# A nanobody interface on an ABM domain

The target is an ABM domain-containing protein from Candidatus Tectomicrobia, and the sequence used here may be a single domain of it. The site is a patch of nonpolar side chains on the target's strands, bordered by helices that carry charged residues. The binder is a nanobody (VHH) of 113 residues. All structures and binding effects described here are computed, and none is measured.

Target sequence: MLTFTAKLTIKAGYEDEFECIMRMAVPKVREEPGNHAYIFHRSTDNPRVFMFYEVYENEEAFTAHRAHLKEMGIDLRALLDGSPALEFYEKLL

Starting nanobody: QVQLVESGGGLVQPGRSLRLSCAASGYISRYSQMAWYRQAPGKQRELVASIYGTFYPDYADSVKGRFTISRDNGKNTVYLQMNSLKPEDTAVYYCNVDQGKYWGQGTQVTVSS

Predicted starting complex, target first:
Amino acid sequence: MLTFTAKLTIKAGYEDEFECIMRMAVPKVREEPGNHAYIFHRSTDNPRVFMFYEVYENEEAFTAHRAHLKEMGIDLRALLDGSPALEFYEKLL
Amino acid sequence: QVQLVESGGGLVQPGRSLRLSCAASGYISRYSQMAWYRQAPGKQRELVASIYGTFYPDYADSVKGRFTISRDNGKNTVYLQMNSLKPEDTAVYYCNVDQGKYWGQGTQVTVSS
């Protein structure tokens, strides 16, 4: 299992557009055979900051997820202020 | 401690290619971020490309489509394939691990007629 959090900072003025896009996309991501979790969060402190809790079967499943976002016409780089910050975890219990 | 050693820089003509390598000594998690930054004279150091593990690359807009970052965890090495080089790519290129935690010494890339 590949487990990580992805923290995204959105360009000022694009927060609502990003949220709208991802509200549509999240259910479709959860249908991916290799996706085990995709939970969408907004920061309580900074309205431009969002976080995804993500779990995939393996690295190939994550690569397929990135291709799936592209097929849906979702270009996160166009909306991001900087790069996603990822932190990886091992499930312990 | 981690030491980073860059190689592959040089002087090339516009439109040509170079491949940079950065070998790490010491422990680096297979999921750590490895990255290439560059600094031109009189400018601030800027991110060129980064990769988490071997499977999640990202690029600055100025190099997207021309540069490819890749990583070999077995060799503890990150690569930057630089195609279609332009004079604007002239800089010292630095290898980085974990968003500034460890830096290499840099390798000069000069693109000039």

Residues are numbered sequentially along each chain, without an antibody numbering scheme.

The starting design binds mainly through CDR2 in the model. Its Tyr52, Phe55 and Tyr56 together cover the target's Leu2, Phe62, Leu86 and Phe88, helped by Tyr31 from CDR1. At the edges, the binder's Arg30 forms a salt bridge with target Glu59, and its framework Asp61 forms one with target Arg77. Each trial modifies the current lead, the best design up to that point, and is compared with it.

## The center of CDR2 and its surroundings

Trial 1 makes the binder substitution Phe55→Tyr. The phenylalanine rests against target Leu2, Glu59, Phe62 and Phe88. Predicted affinity is far lower, and the variant has no reliable binding pose. Only a hydroxyl has been added, so the likely explanation is that this mostly nonpolar spot lacks room for it or cannot replace the hydrogen bonds it loses on leaving water.

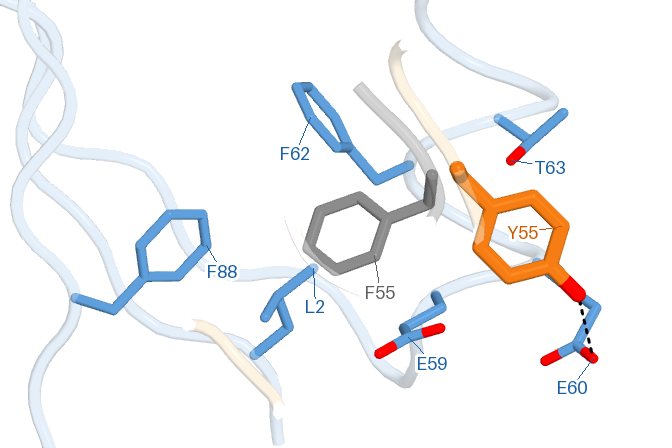
Phe55→Tyr near target Leu2, Glu59, Phe62 and Phe88, with the old side chain in gray, the new one in orange and target residues in blue. Throughout, dashed lines are the polar contacts of just the one model drawn; a bond that most other predictions lack is treated as absent in the text.

Trial 2 combines Tyr59→Glu in the binder's CDR2 with Gln99→Arg in its CDR3. Neither original residue holds a steady contact with the target. The pair gives higher predicted affinity and becomes the current lead. The binder's new Glu59 makes a backbone hydrogen bond to target Arg77, while Arg99 lies against target Ala85. Added contact at the margins may explain the gain, but it cannot be assigned to either substitution alone.

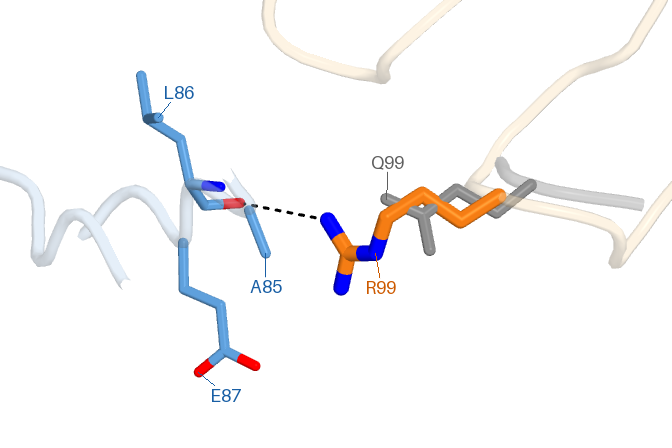
Gln99→Arg beside target Ala85, Leu86 and Glu87.

Trial 3 tests Tyr52→Pro with Phe55→Met. In the current lead, Tyr52 hydrogen-bonds to the backbone of target Pro84 and Leu86 and leans on Leu86 and Phe88; Phe55 sits among target Leu2, Glu59, Phe62 and Phe88. The result is a much lower predicted affinity, with no dependable placement of the binder. Proline cannot reproduce the tyrosine's hydrogen bonds and may distort the loop, while methionine trades a rigid ring for a flexible chain. Either could be responsible.

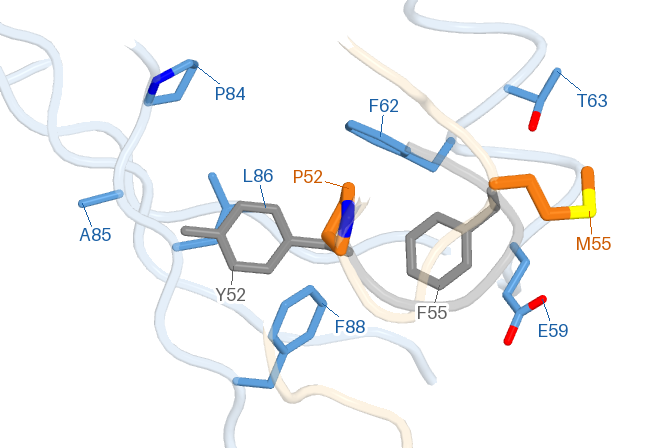
Tyr52→Pro and Phe55→Met laid onto the earlier design's pose, near target Phe62, Leu86 and Phe88.

Trial 4 makes Tyr52→Trp alone, replacing the residue that bonds to the backbone of target Pro84 and Leu86 and touches Leu86 and Phe88. Predicted affinity is lower. The tryptophan still meets Leu86 and Phe88 and also reaches target Ala85, but the backbone hydrogen bonds are gone. In this setting, the extra ring surface apparently does not make up for them.

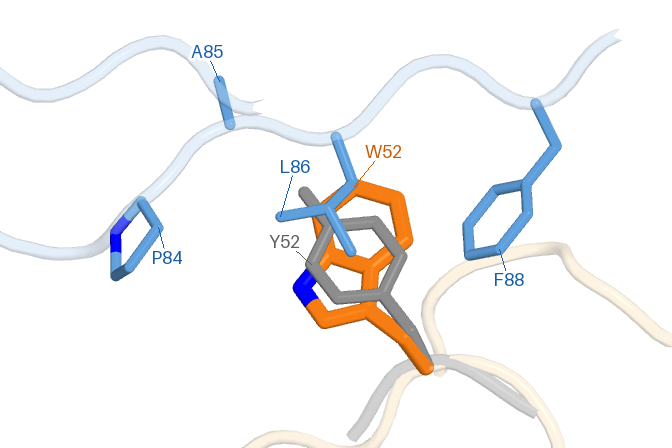
Tyr52→Trp beside target Pro84, Ala85, Leu86 and Phe88.

Trial 5 returns to Phe55→Tyr, now in the lead carrying Glu59 and Arg99. The phenylalanine still contacts target Leu2, Glu59, Phe62 and Phe88. Once again the predicted affinity is far lower and the pose is uncertain. The same result in a second background supports the inference that a hydroxyl is unwelcome here.

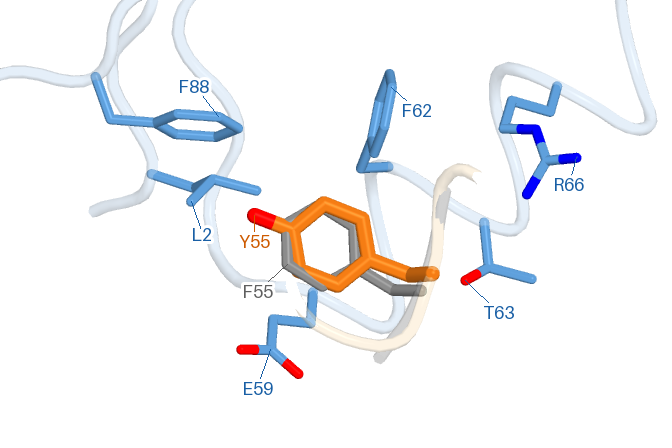
Phe55→Tyr among target Leu2, Glu59, Phe62, Arg66 and Phe88.

Trial 6 pairs Tyr52→Lys with Tyr56→Trp. Tyr52 lies along the target's Pro84 to Phe88 stretch, and Tyr56 lies against target Phe62, Arg66 and Leu86. This variant has much lower predicted affinity and no convincing pose. Lysine would bring a charge onto nonpolar surface, and tryptophan may crowd its neighbors, but the trial does not separate these effects.

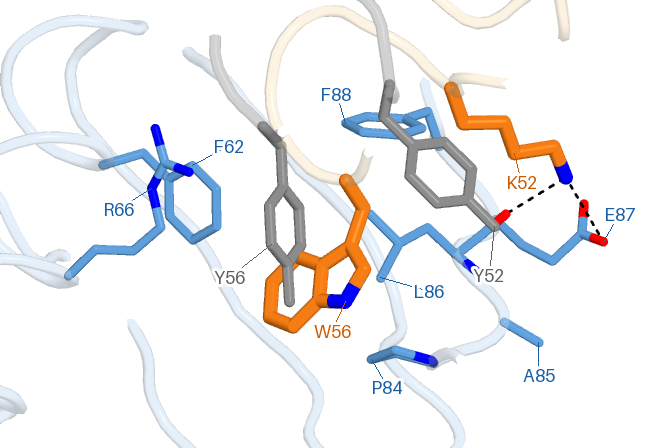
Tyr52→Lys and Tyr56→Trp near target Phe62, Arg66, Leu86 and Phe88.

Trial 7 changes only Tyr56→Arg, at the ring that touches target Phe62, Arg66 and Leu86. On its own, this makes predicted affinity far lower and leaves the binding mode unresolved. The loss of aromatic contact probably matters, and placing a positive charge next to target Arg66 may add to the cost.

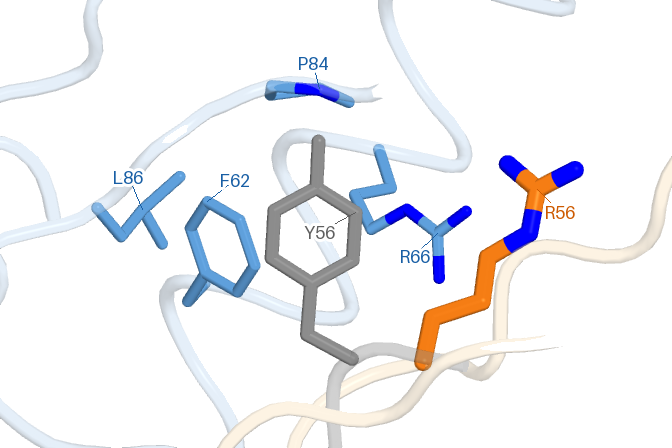
Tyr56→Arg laid onto the earlier design's pose, near target Phe62, Arg66 and Leu86.

Trial 8 makes Tyr52→Gly and restores the binder's original residue with Glu59→Tyr. Tyr52 supplies its ring contacts and hydrogen bonds around target Leu86, and Glu59 has the backbone bond to target Arg77. Predicted affinity comes out much lower, without a trustworthy pose. Glycine removes the whole side chain and loosens the loop, making it the likelier cause, since the starting design docks with Tyr59. The reversion may still contribute.

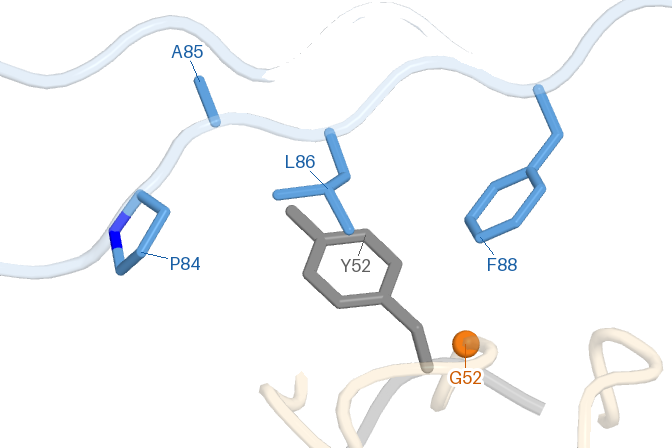
Tyr52→Gly beside target Pro84, Ala85, Leu86 and Phe88.

In trial 9 the substitutions are Tyr56→Val and Arg99→Met. The tyrosine contacts target Phe62, Arg66 and Leu86, and the arginine contacts target Ala85. Together they give lower predicted affinity. Val56 keeps Phe62 and Leu86 but no longer reaches Arg66, while Met99 stays against Ala85. A small nonpolar side chain seems to do only part of the tyrosine's job, although the change at 99 could share the blame.

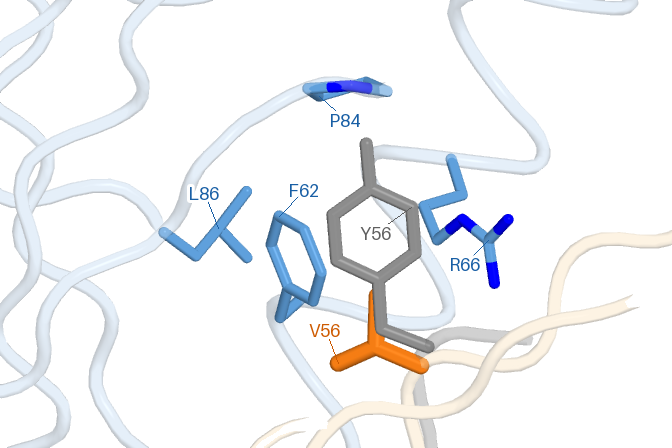
Tyr56→Val near target Phe62, Arg66 and Leu86.

Trial 10 combines Tyr52→Gly with Tyr56→Leu. The tyrosines flank target Leu86, with Tyr52 extending to Phe88 and the Pro84 backbone, and Tyr56 to Phe62 and Arg66. Predicted affinity is far lower, and no clear pose emerges. Removing both rings probably leaves too little to cover the nonpolar patch. Because Gly52 also appears in trial 8, with a similar result, this says little about leucine at 56.

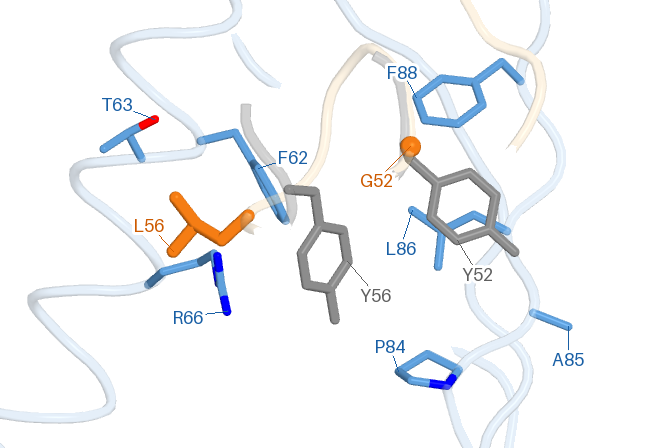
Tyr52→Gly and Tyr56→Leu laid onto the earlier design's pose, near target Phe62, Arg66, Leu86 and Phe88.

## Further along CDR2, and CDR1

Trial 11 makes Tyr52→Trp together with Asp58→Tyr. Tyr52 has its backbone bonds to target Pro84 and Leu86 and its contacts with Leu86 and Phe88, while Asp58 forms a salt bridge with target Arg77. Predicted affinity is higher, and this variant takes over as the current lead.

Tyr58 gives up the salt bridge and settles along the target loop formed by Leu80, Gly82, Ser83 and Pro84. Trp52 hydrogen-bonds to the backbone of target Pro84 and touches Ala85 and Leu86. The binder's Gln33 and Ser50 gain hydrogen bonds to target Ser83, and its Tyr56 leaves target Arg66 and picks up Phe4. Since Trp52 alone lowers predicted affinity in the same lead, Tyr58 is what turns the result around. A broad ring against the loop plausibly offers more than an exposed salt bridge does. Whether Tyr58 needs Trp52 beside it is untested.

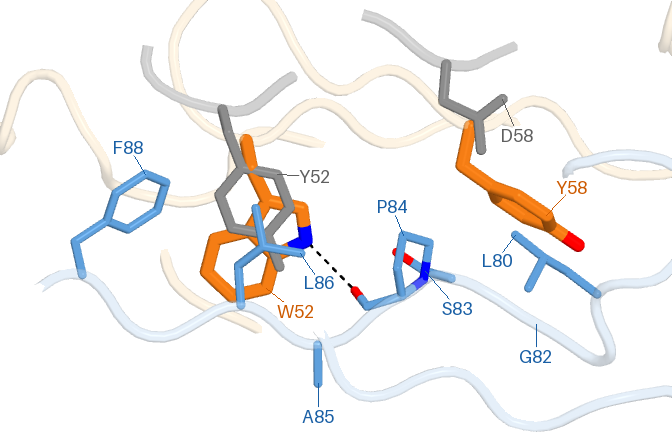
Tyr52→Trp and Asp58→Tyr along target Leu80, Gly82, Ser83, Pro84, Ala85 and Leu86.

Trial 12 tests Tyr56→Asn with Tyr58→Phe. Tyr56 now contacts target Phe4, Phe62, Pro84 and Leu86, and Tyr58 covers the loop from Leu80 to Pro84. The modelled affinity is much lower, and the binder cannot be placed with confidence. A short, polar asparagine seems a poor match for the nonpolar surroundings of position 56. That may be enough to explain the loss, so the value of the Tyr58 hydroxyl remains open.

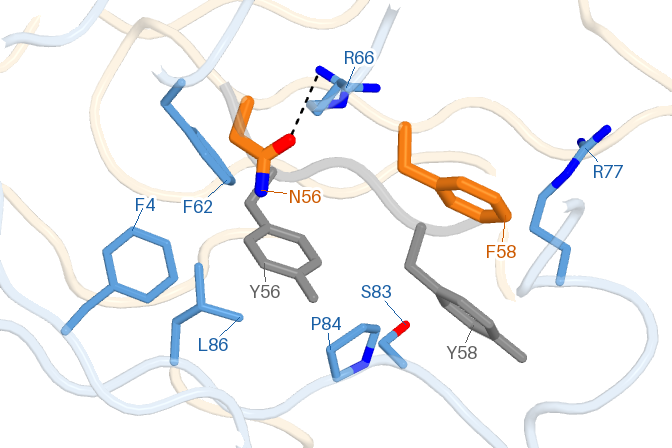
Tyr56→Asn and Tyr58→Phe near target Phe4, Phe62, Ser83, Pro84 and Leu86.

Trial 13 brings in CDR1, pairing Tyr31→Ile with Tyr58→His. Tyr31 touches target Leu2 and Phe88, and Tyr58 touches target Leu80, Gly82, Ser83 and Pro84. Far lower predicted affinity follows, along with an unreliable pose. Both replacements are smaller than tyrosine and may weaken opposite ends of the interface, though their shares of the loss are unknown.

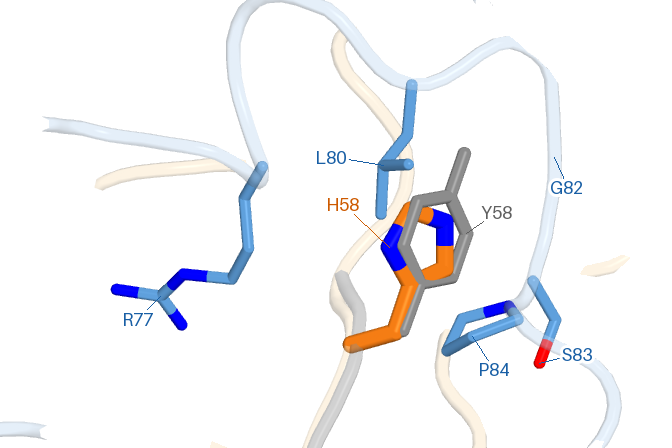
Tyr58→His laid onto the earlier design's pose, beside target Leu80, Gly82, Ser83 and Pro84.

Trial 14 makes the single substitution Pro57→Trp, where the proline only grazes target Arg66 and Arg77. The variant has higher predicted affinity and becomes the current lead. Trp57 lies against both arginines and forms a backbone hydrogen bond to Arg77. An indole ring suits arginine, since it can meet both the aliphatic stem and the flat, charged tip, and this probably underlies the gain.

Nearby contacts shift as well. The binder's framework Leu47 meets target Ser83, while its Gln33 loses the hydrogen bond to that residue. Trp52 now rests on target Pro84 instead of hydrogen-bonding to it, and moves off Ala85.

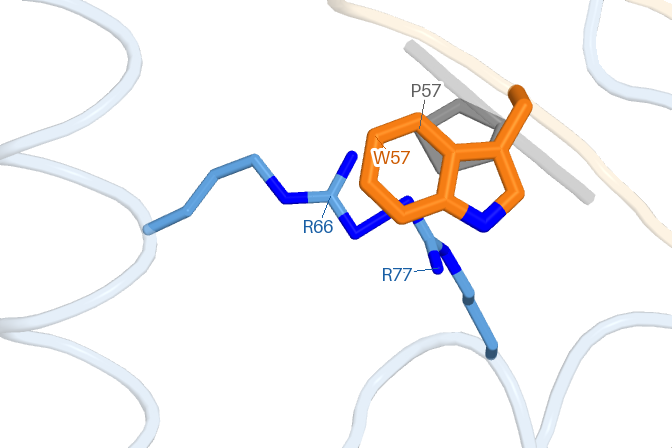
Pro57→Trp beside target Arg66 and Arg77.

Trial 15 combines Tyr31→Arg and Tyr56→Glu. Tyr31 contacts target Leu2 and Phe88, and Tyr56 contacts target Phe4, Phe62, Pro84 and Leu86. Predicted affinity is far lower, even though both new charges find partners. Arg31 forms a salt bridge with target Glu59 and still touches Phe88. Glu56 forms a salt bridge with target Arg77 and a backbone hydrogen bond to Arg66.

The pose also shifts: Trp52 leaves target Pro84 for Leu2 and Phe62, and Phe55 leaves target Leu2 and Glu59 and gains Thr63. The new ion pairs apparently cannot repay the nonpolar contacts lost with the tyrosines.

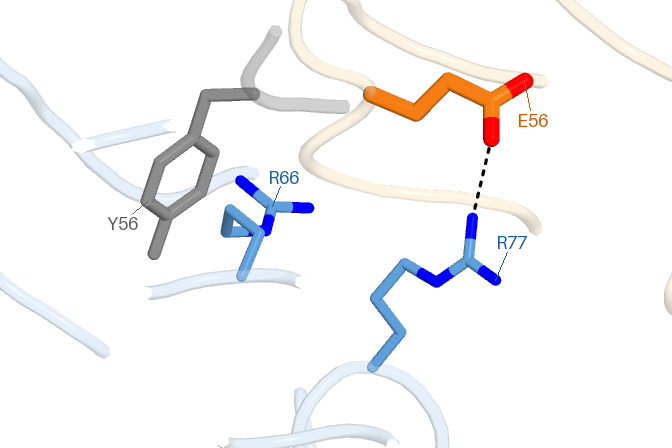
Tyr56→Glu near target Arg66 and Arg77, with the old binder laid onto the new pose.

Trial 16 makes Thr54→Ser and Phe55→Leu. Thr54 has only marginal contact with target Glu59, whereas Phe55 sits against target Leu2, Glu59, Phe62 and Phe88. Predicted affinity is essentially unchanged, and the current lead is kept. Ser54 makes no lasting contact. Leu55 retains the phenylalanine's partners except Phe88, and the binder's Tyr31 now touches and hydrogen-bonds to target Glu59. Set beside the tyrosine trials, this suggests that nonpolar character and fit matter more at 55 than aromaticity does.

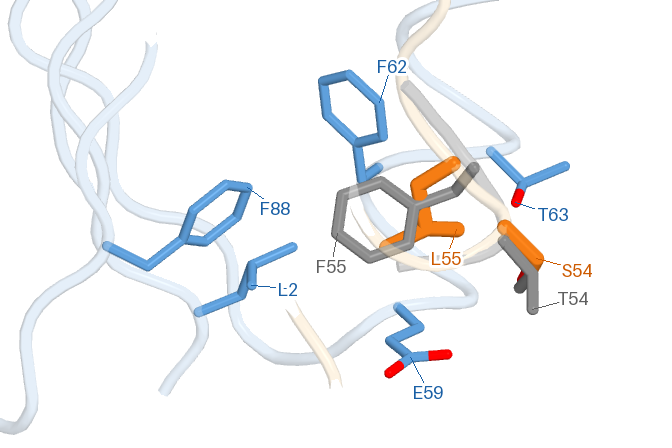
Thr54→Ser and Phe55→Leu near target Leu2, Glu59, Phe62 and Phe88.

## The interface as a whole

The best design is the lead from trial 14, carrying Tyr52→Trp, Asp58→Tyr, Pro57→Trp, Tyr59→Glu and Gln99→Arg. Its predicted affinity is far higher than that of the starting nanobody, and its interface is modelled with confidence.

Final nanobody: QVQLVESGGGLVQPGRSLRLSCAASGYISRYSQMAWYRQAPGKQRELVASIWGTFYWYEADSVKGRFTISRDNGKNTVYLQMNSLKPEDTAVYYCNVDRGKYWGQGTQVTVSS

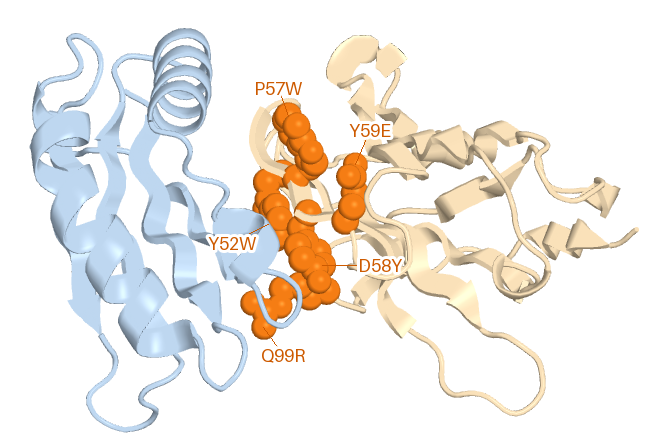
The whole final complex, with the target in pale blue, the binder in pale orange and side chains that differ from the start as orange spheres.

The predictions favor a CDR2 rich in aromatic side chains, spread across the target's nonpolar patch and its borders. Binder position 55 suits a nonpolar residue against target Leu2 and Phe62: phenylalanine, or leucine as tested with Ser54. Position 56 favors tyrosine over target Phe4, Phe62, Pro84 and Leu86, and every variant that replaces it has lower predicted affinity. Position 52 favors a large ring by target Leu86 and Phe88, with tryptophan supported only alongside Tyr58. Tyrosine at 58 covers the target's Leu80 to Pro84 loop, and tryptophan at 57 engages target Arg66 and Arg77. Tyr31 completes the cover of target Leu2 and Phe88, though it is never varied alone.

Charges fit at the rim, where the binder's Arg30, Asp61 and Lys64 pair with target Glu59, Asp75 or Lys11 in the final model: Arg30 with Glu59, Asp61 with Lys11 and Lys64 with Asp75. The predictions argue against a hydroxyl at 55, against charged or small residues at 52 and 56, and against giving up central nonpolar contacts to gain salt bridges.